Shaping a minibinder against a DUF3892 protein

How does a small helical protein take hold of a surface where greasy and charged groups sit side by side? That was the problem posed by this site on a DUF3892 domain-containing protein from the TACK group. Its strands and loops presented phenylalanines and leucines among lysines, carboxylates and amides, and covering a nonpolar group risked taking water away from a polar neighbor. Every structure and binding outcome here was a computational prediction, and none came from an assay.

The target sequence: MGKWADYLISAVKYDTKNRIIQVRQHQDFGEKIDEGEIIDRDTLTSNLKHGKTYMTVFSSNNNWKPGDYVRIVKMSGSYSIRTDSNKVEHDNLKFVLELE

The starting binder, a minibinder of 94 residues: NPASADLDDPARRRRILEIIKERLRELRASESDPGIVEDLGRFIDDDDLILSYFQQFLGTNPEAAPLLRNSDDEATIEEVVDRFVARLRERLAA

Here is the predicted structure of the unmutated complex.
Amino acid sequence: MGKWADYLISAVKYDTKNRIIQVRQHQDFGEKIDEGEIIDRDTLTSNLKHGKTYMTVFSSNNNWKPGDYVRIVKMSGSYSIRTDSNKVEHDNLKFVLELE
Amino acid sequence: NPASADLDDPARRRRILEIIKERLRELRASESDPGIVEDLGRFIDDDDLILSYFQQFLGTNPEAAPLLRNSDDEATIEEVVDRFVARLRERLAA
């Protein structure tokens, strides 16, 4: 099984305005995935802007299934973090489970 | 864990899953946004993903879990499922 992305996102926390506060990210080594760490929105944004690739993952039958690539969607004077390309100001990683 | 206990009985879990899938199919059939239609199609086919999201919904919606725990009544189960499906659509449309 090959590497899916530089990092995998297994969980997300949003504020009341649908802005990502935190994600749980895991470094993807291809053959192994680390135990993960919580990072904030600014760190995620900086990594994405510096060319790090991110993919969402879902738990199924005690295994992870690959989700979708995460991208920055730019608008005039703002941006959002999404797995689709919709130009809206809300962040949205769709089926990623939410952190408590 | 209250949310986990609601789904420990395999027969009850299967019944709830069947109701959820029926409601997701109805939503998908009536949905006009092709992105949401595609997302629902991926979701409907993954029982474990559906149940994980439903368990999370029960854990984060404190009114819903007690309704489900306190009733074998199908109308009550359908009401909880309808709330879950509405919440899921809100996430997909965000």
């Amino acid at each position: 099984m090959g590497k899916w992305a530089d990092y995998l996102i297994s969980a997300v926390k949003y504020d009341t305005k649908n802005r990502i506060i935190q994600v749980r990210q895991h470094q993807d080594f291809g053959e192994k995935i680390d135990e993960g760490e919580i990072i904030d929105r600014d760190t995620l944004t900086s990594n994405l802007k510096h060319g790090k690739t991110y993919m969402t993952v879902f738990s199924s039958n005690n295994n992870w299934k690959p989700g979708d690539y995460v991208r920055i969607v730019k608008m005039s004077g703002s941006y959002s973090i999404r797995t689709d390309s919709n130009k809206v100001e809300h962040d949205n990683l769709k089926f990623v489970l939410e952190l408590e | 864990n209250p949310a986990s206990a609601d789904l420990d009985d395999p027969a009850r879990r299967r019944r709830i899953l069947e109701i959820i899938k029926e409601r997701l199919r109805e939503l998908r059939a009536s949905e006009s946004d092709p992105g949401i239609v595609e997302d629902l199609g991926r979701f409907i086919d993954d029982d474990d993903l559906i149940l994980s999201y439903f368990q999370q919904f029960l854990g984060t919606n404190p009114e819903a879990a007690p309704l489900l725990r306190n009733s074998d009544d199908e109308a009550t189960i359908e009401e909880v499922v309808d709330r879950f499906v509405a919440r899921l659509r809100e996430r997909l449309a965000a």

In the starting model, the binder's helices 3, 4 and 6 faced the target. A script chose swaps in the binder and applied them to the best design so far, the incumbent, against which each new design was judged.

We began with L49M/Q56I/L67I: a worse binder, by prediction. In helix 4, L49 had rested against the target's F58, while Q56 lay along target L97 and E98 and hydrogen-bonded to the E98 backbone. L67 had no steady contact. An isoleucine side chain cannot make that bond, a possible cost, but the complex could not be modelled with confidence, and the starting design stayed.

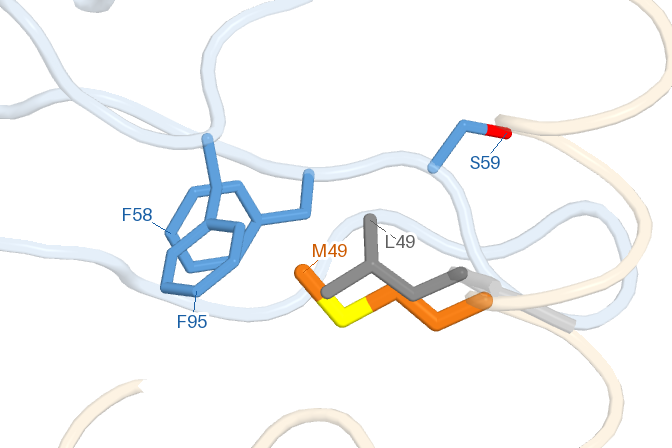
L49M near target F58, S59 and F95, with the old side chain in gray, the new one in orange and target residues in blue. Here and below, any dashes link polar atoms that lie close in one sampled model; the discussion ignores those that don't recur across predictions.

The R42K/R91N variant was predicted to bind less tightly than the incumbent. R42, in helix 3, had formed a salt bridge with target D68. R91, in helix 6, had packed against the target's Y14 and K94, hydrogen-bonded to N18 and paired with E98. Lysine keeps the charge, whereas asparagine gives up both charge and reach, so I suspected R91N more, though there was no reliable structure to check.

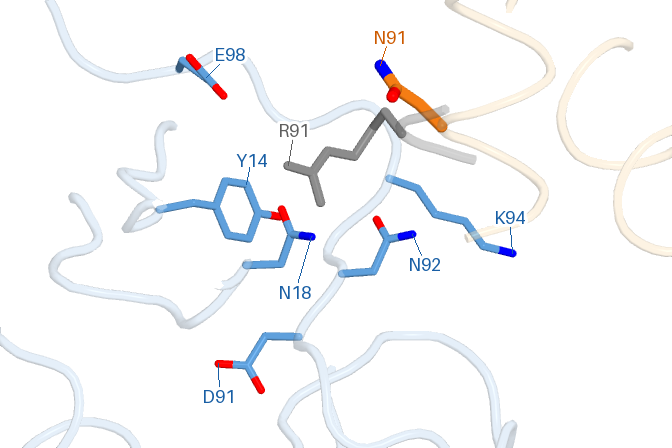
R91N with target Y14, N18, D91, N92, K94 and E98.

The G35Q/E38D/T60R variant showed better predicted binding. None of these positions had held a steady contact before. Now Q35, in helix 3, packed against target D84 and hydrogen-bonded to N86, and R60, in helix 4, bonded to the target backbone at E98 and L99. D38 stayed out of contact. Longer polar side chains seemed to bring new partners within reach, though the credit could not be divided. This became the incumbent, with all three swaps.

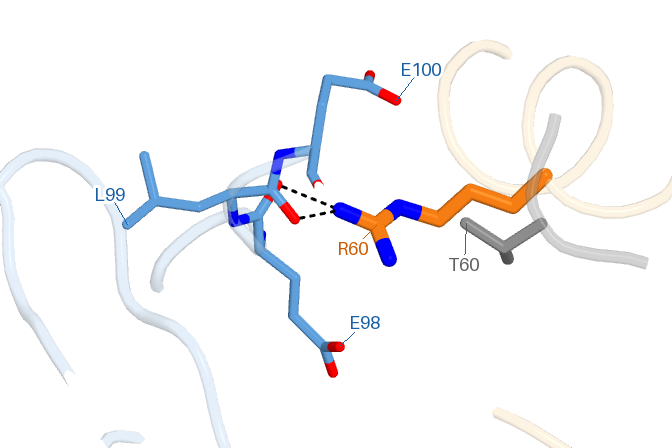
T60R with target E98, L99 and E100.

When it came to D48Y/Q56R, predicted binding got worse. In the incumbent, D48 of helix 4 hydrogen-bonded to the target's S60, and Q56 still held the E98 backbone. Tyrosine put a bulky ring in place of a small carboxylate, and arginine brought extra length and charge beside target L97. Either might have fitted badly, but no dependable binding arrangement emerged.

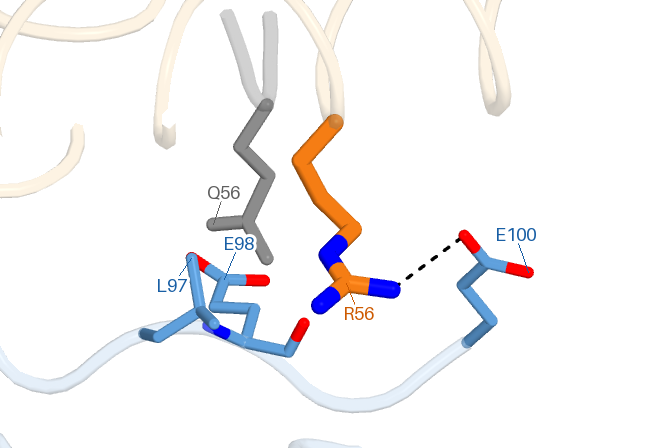
Q56R with target L97, E98 and E100.

Applied to the incumbent, Q35T/Q56I/L92N strongly disfavored binding in the prediction. Threonine might have been too short to reach target N86, and isoleucine again removed the polar group at 56. L92, in helix 6, had leaned on the target's K94 and F95, and asparagine is a poor substitute against an aromatic ring. With the binder's placement uncertain, all three remained suspects.

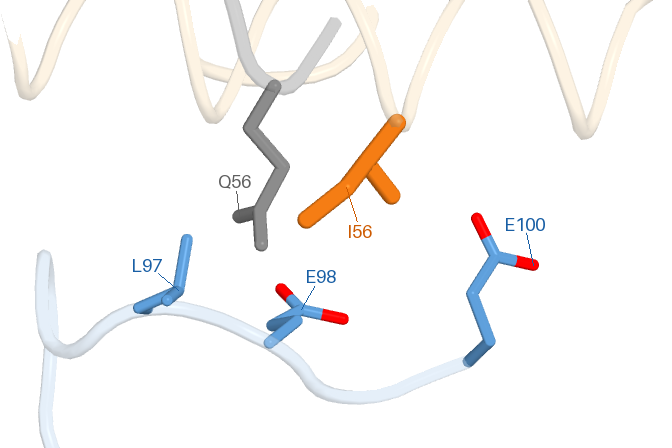
Q56I with target L97, E98 and E100.

D39E/R91I yielded a far looser binder, as computed. D39, in helix 3, had packed against target K94 and F95 while forming a salt bridge with that lysine. Glutamate kept the charge but lengthened the side chain, and isoleucine at 91 had no way to hydrogen-bond to target N18. The model settled on no clear complex, so both explanations were conjecture.

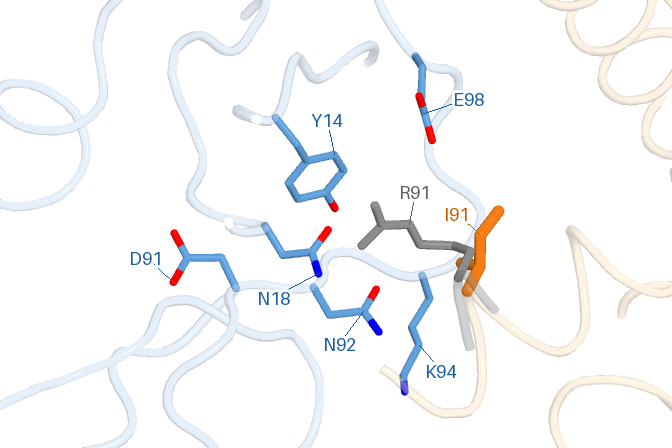
R91I with target Y14, N18, D91, N92, K94 and E98.

Next came R60H/R91Y/L92R: a much worse binder, by prediction. Histidine shortened the side chain that had reached the target's E98 and L99 backbone, and tyrosine replaced the flexible arginine beside target Y14 and N18. Arginine at 92 put a positive charge where leucine had met target K94 and F95. Repulsion from that lysine was plausible, but no trustworthy structure was there to show it.

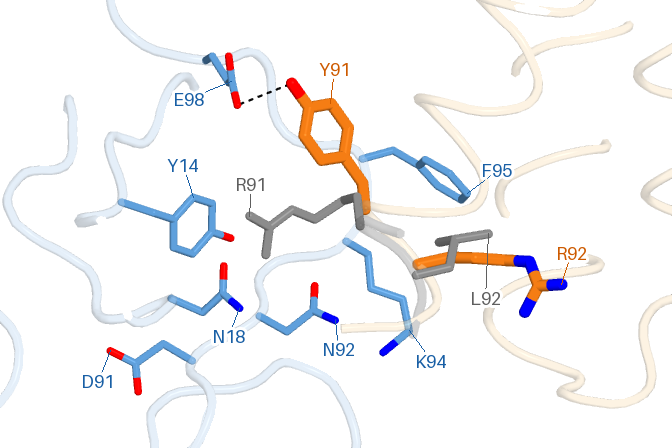
R91Y and L92R with target Y14, N18, D91, N92, K94, F95 and E98.

The R60E/L92Y variant was expected to bind less tightly than the incumbent. Arginine can donate hydrogen bonds to backbone carbonyls, while glutamate cannot, and it also brought negative charge toward the target's E98 and E100. Tyrosine may have been too large for leucine's place against target F95. Here too the binder's position was unresolved.

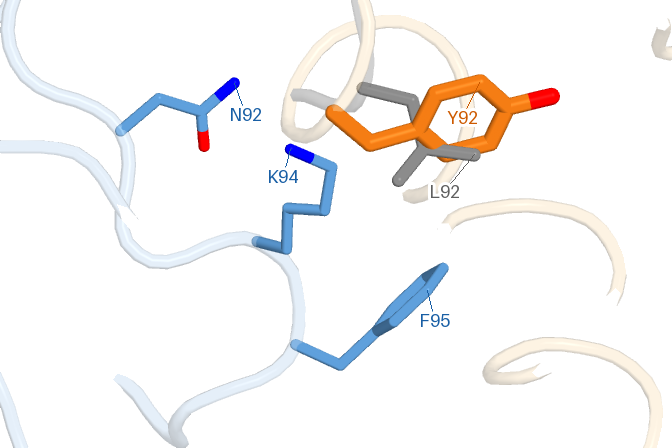
L92Y with target N92, K94 and F95.

The R42W/Q56Y variant showed better computed binding. Position 42 gave up its salt bridge with target D68, and the tryptophan instead packed against the target's F58, K65 and F95. Y56 kept the contacts glutamine had made, including the bond to the E98 backbone. Elsewhere, binder D46 gained a hydrogen bond to target S60 and D48 engaged target N61, while L49 lost touch with F95.

I inferred that a broad ring covering the phenylalanines and the lysine's hydrocarbon stem was worth more than the ion pair, although neither swap was tested alone. Both went into the new incumbent.

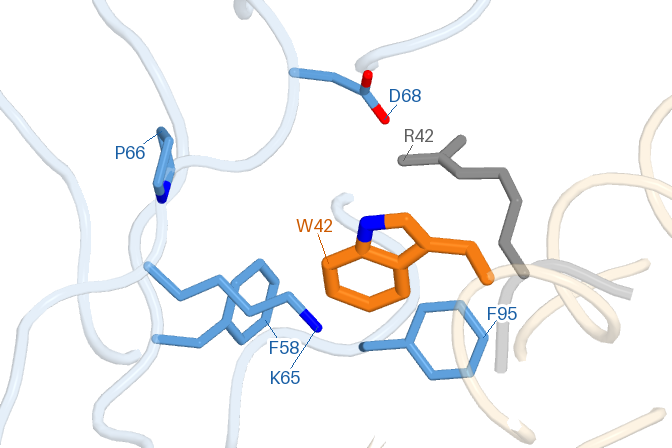
R42W with target F58, K65, P66, D68 and F95.

With W42R/Y53L, predicted binding got much worse. Arginine recovered the salt bridge to target D68, but the tryptophan's packing disappeared, along with the contacts from D46 to target S60 and from D48 to target N61. In helix 4, Y53 had lain against the target's F95 and L97, and leucine here reached only F95. New bonds from binder S52 to the target's S59 backbone and from R60 to E100 did not compensate. Lost nonpolar coverage seemed the likely cause.

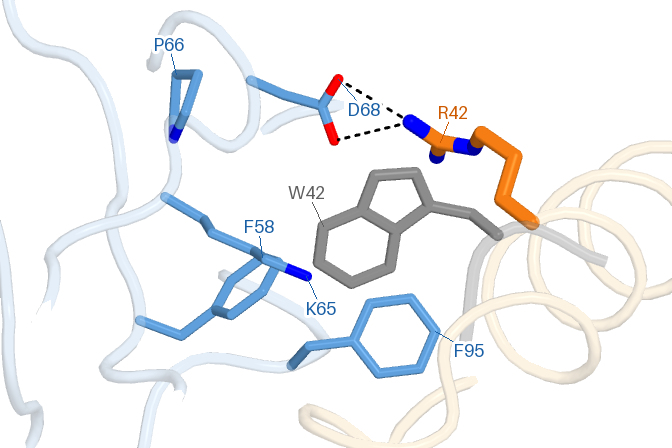
W42R with target F58, K65, P66, D68 and F95.

On the same incumbent, Y53F/R91D heavily disfavored modelled binding. Phenylalanine preserved the ring that met target F95 and L97, removing only a hydroxyl. Aspartate reversed the charge of a residue that had paired with target E98 and hydrogen-bonded to N18 and N92. The reversal looked the likelier culprit, though the predicted complex was too uncertain to confirm it.

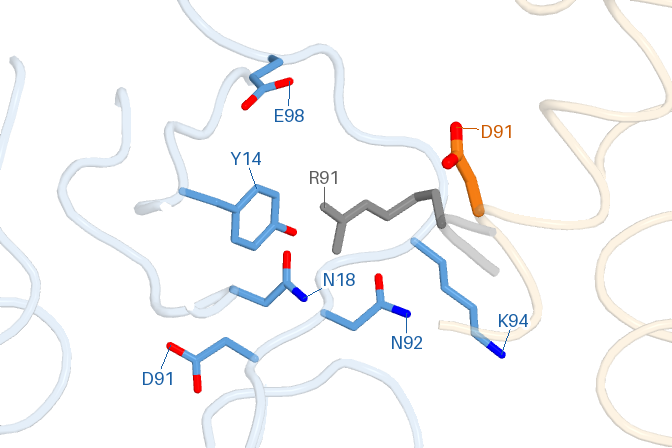
R91D with target Y14, N18, D91, N92, K94 and E98.

W42V/L49Y yielded what was predicted to be a far looser binder. Both positions had touched the target's F58. Valine is nonpolar but probably too small to span F58, K65 and F95 as tryptophan had, and tyrosine may have crowded the space that leucine filled. No convincing complex was found.

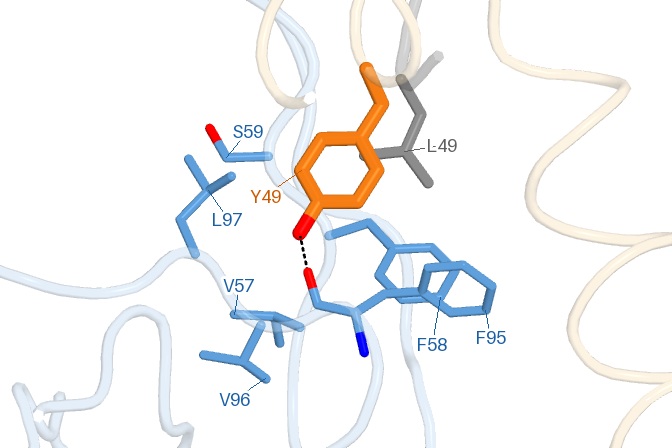
L49Y with target V57, F58, S59, F95, V96 and L97.

Then Y56P/A94G: a much worse binder, as modelled. Proline tends to disrupt a helix, and it removed the side chain lying along target L97 and E98. The binder's terminal A94 had used its backbone to bond to target R82 and N92. Glycine retains those atoms but is more flexible. Proline seemed the greater hazard, although the model could not place the binder securely.

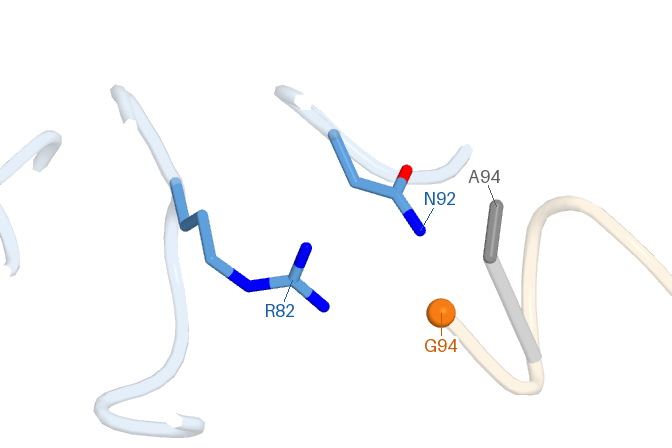
A94G with target R82 and N92.

The F43Y/Y56H variant was computed to bind far less tightly than the incumbent. F43, in helix 3, had packed against target F95, and tyrosine added a hydroxyl that might have been buried without a partner. Histidine offered a smaller ring beside target L97, still capable of hydrogen bonding. Lacking a credible structure, we could not tell the two effects apart.

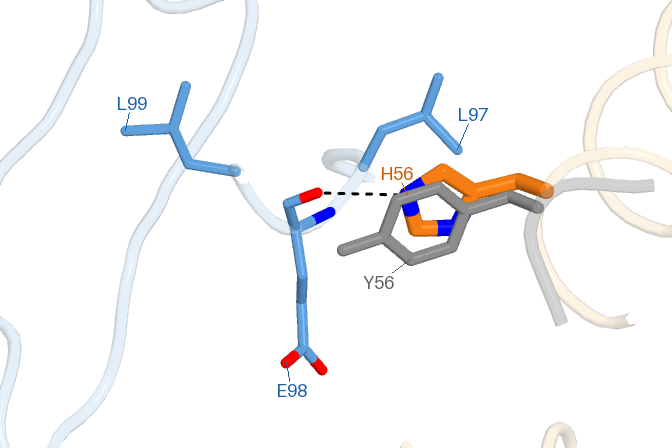
Y56H with target L97, E98 and L99.

The L49Q/L92F/A94G variant showed much poorer predicted binding. Glutamine put a polar amide where leucine had met target F58, phenylalanine added rigid bulk against target K94 and F95, and glycine again could have loosened the binder's end. The binding geometry was left undetermined, and no single swap could be blamed.

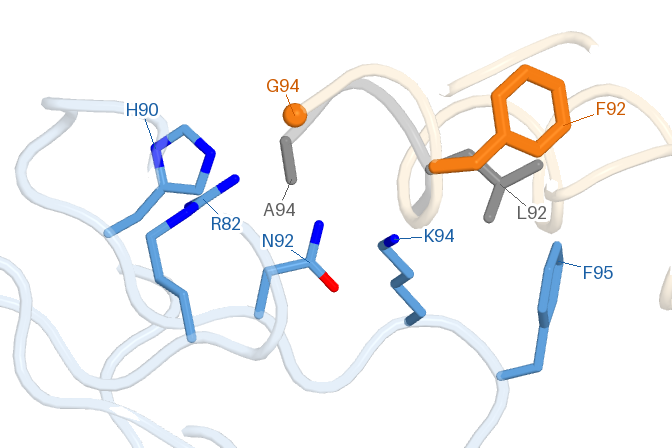
A94G and L92F with target R82, H90, N92, K94 and F95.

When it came to Y53L/Y56H, predicted binding got better. L53 now packed against both target F95 and L97, as tyrosine had. H56 stopped packing against target E98 but kept the bond to its backbone and the contact with L97. Binder D48 added a hydrogen bond to target N61 and R60 settled against E100, while R91 lost its side-chain bond to N92. Smaller side chains may have let helix 4 sit more comfortably, but the contacts did not clearly explain the gain.

Both swaps were carried forward. Each had appeared earlier in a losing design, which now cast suspicion on their former companions, W42R and F43Y.

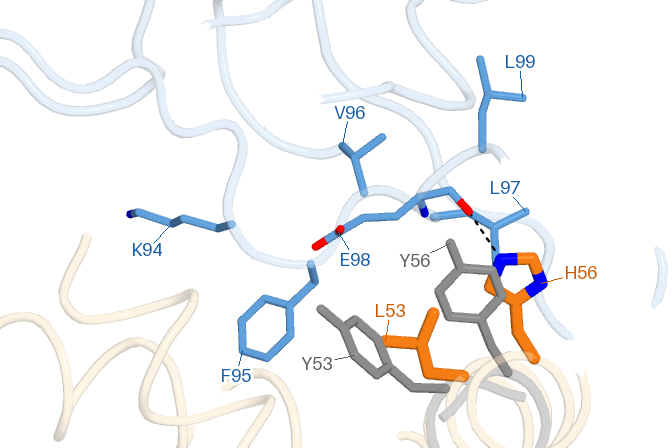
Y56H and Y53L with target K94, F95, V96, L97, E98 and L99.

Applied to this incumbent, Q35G/F43V/D45N disfavored computed binding. Glycine lost the hydrogen bond to target N86 and is also a poor helix former. V43 still touched target F95, with a smaller side chain, and position 45 had no steady contact either way. Helix 4 also gave up the bond from D48 to the target's N61 side chain, and the packing of L53 on L97 and R60 on E100. I read this as changes in helix 3 weakening the fit of its neighbor.

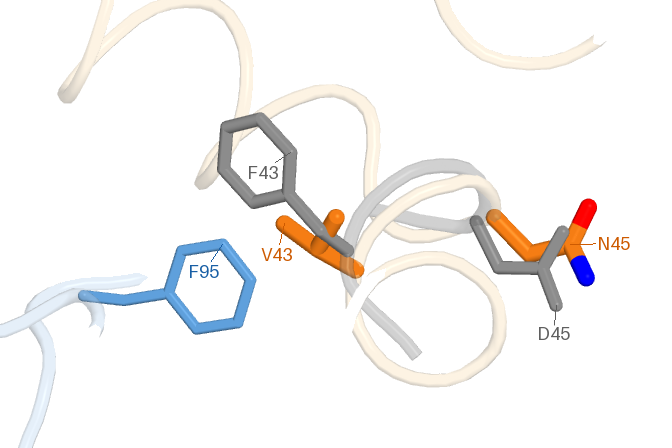
F43V and D45N with target F95.

The best design overall was therefore the one reached through Y53L/Y56H. It differed from the start by G35Q/E38D/R42W/Y53L/Q56H/T60R, its interface was modelled with confidence, and it was predicted to bind far better than the starting design.

Its sequence: NPASADLDDPARRRRILEIIKERLRELRASESDPQIVDDLGWFIDDDDLILSLFQHFLGRNPEAAPLLRNSDDEATIEEVVDRFVARLRERLAA

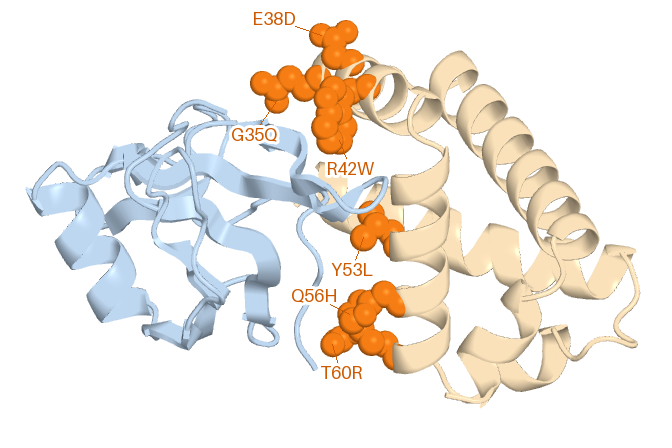
The whole final complex, with the target in pale blue, the binder in pale orange and the side chains that differ from the start as orange spheres.

So what did this target want? Above all, the predictions favored fitted nonpolar cover for its F58, F95 and L97. That meant a broad tryptophan at binder position 42, phenylalanine at 43, and leucines at 49, 53, 88 and 92. At 56 they favored a side chain able to lie against target L97 and hydrogen-bond to the E98 backbone, as glutamine, tyrosine and histidine all did.

Around that core, they favored matched polar partners: binder D39 for target K94, D46 for K65 and S60, D48 for N61, and Q35 for N86. Arginines served the target's acidic end, with binder R60 at the L99 backbone and E100, and R87 and R91 at E98. R91 also reached target Y14 and N18, and the backbone of binder A94 held target R82 and N92.

The predictions went against designs that replaced R91 or W42, reversed the charge at 60, put polar or bulkier residues at 49 or 92, altered F43, or placed isoleucine, arginine or proline at 56. Since swaps always came in groups, these warnings applied most firmly to the combinations tried.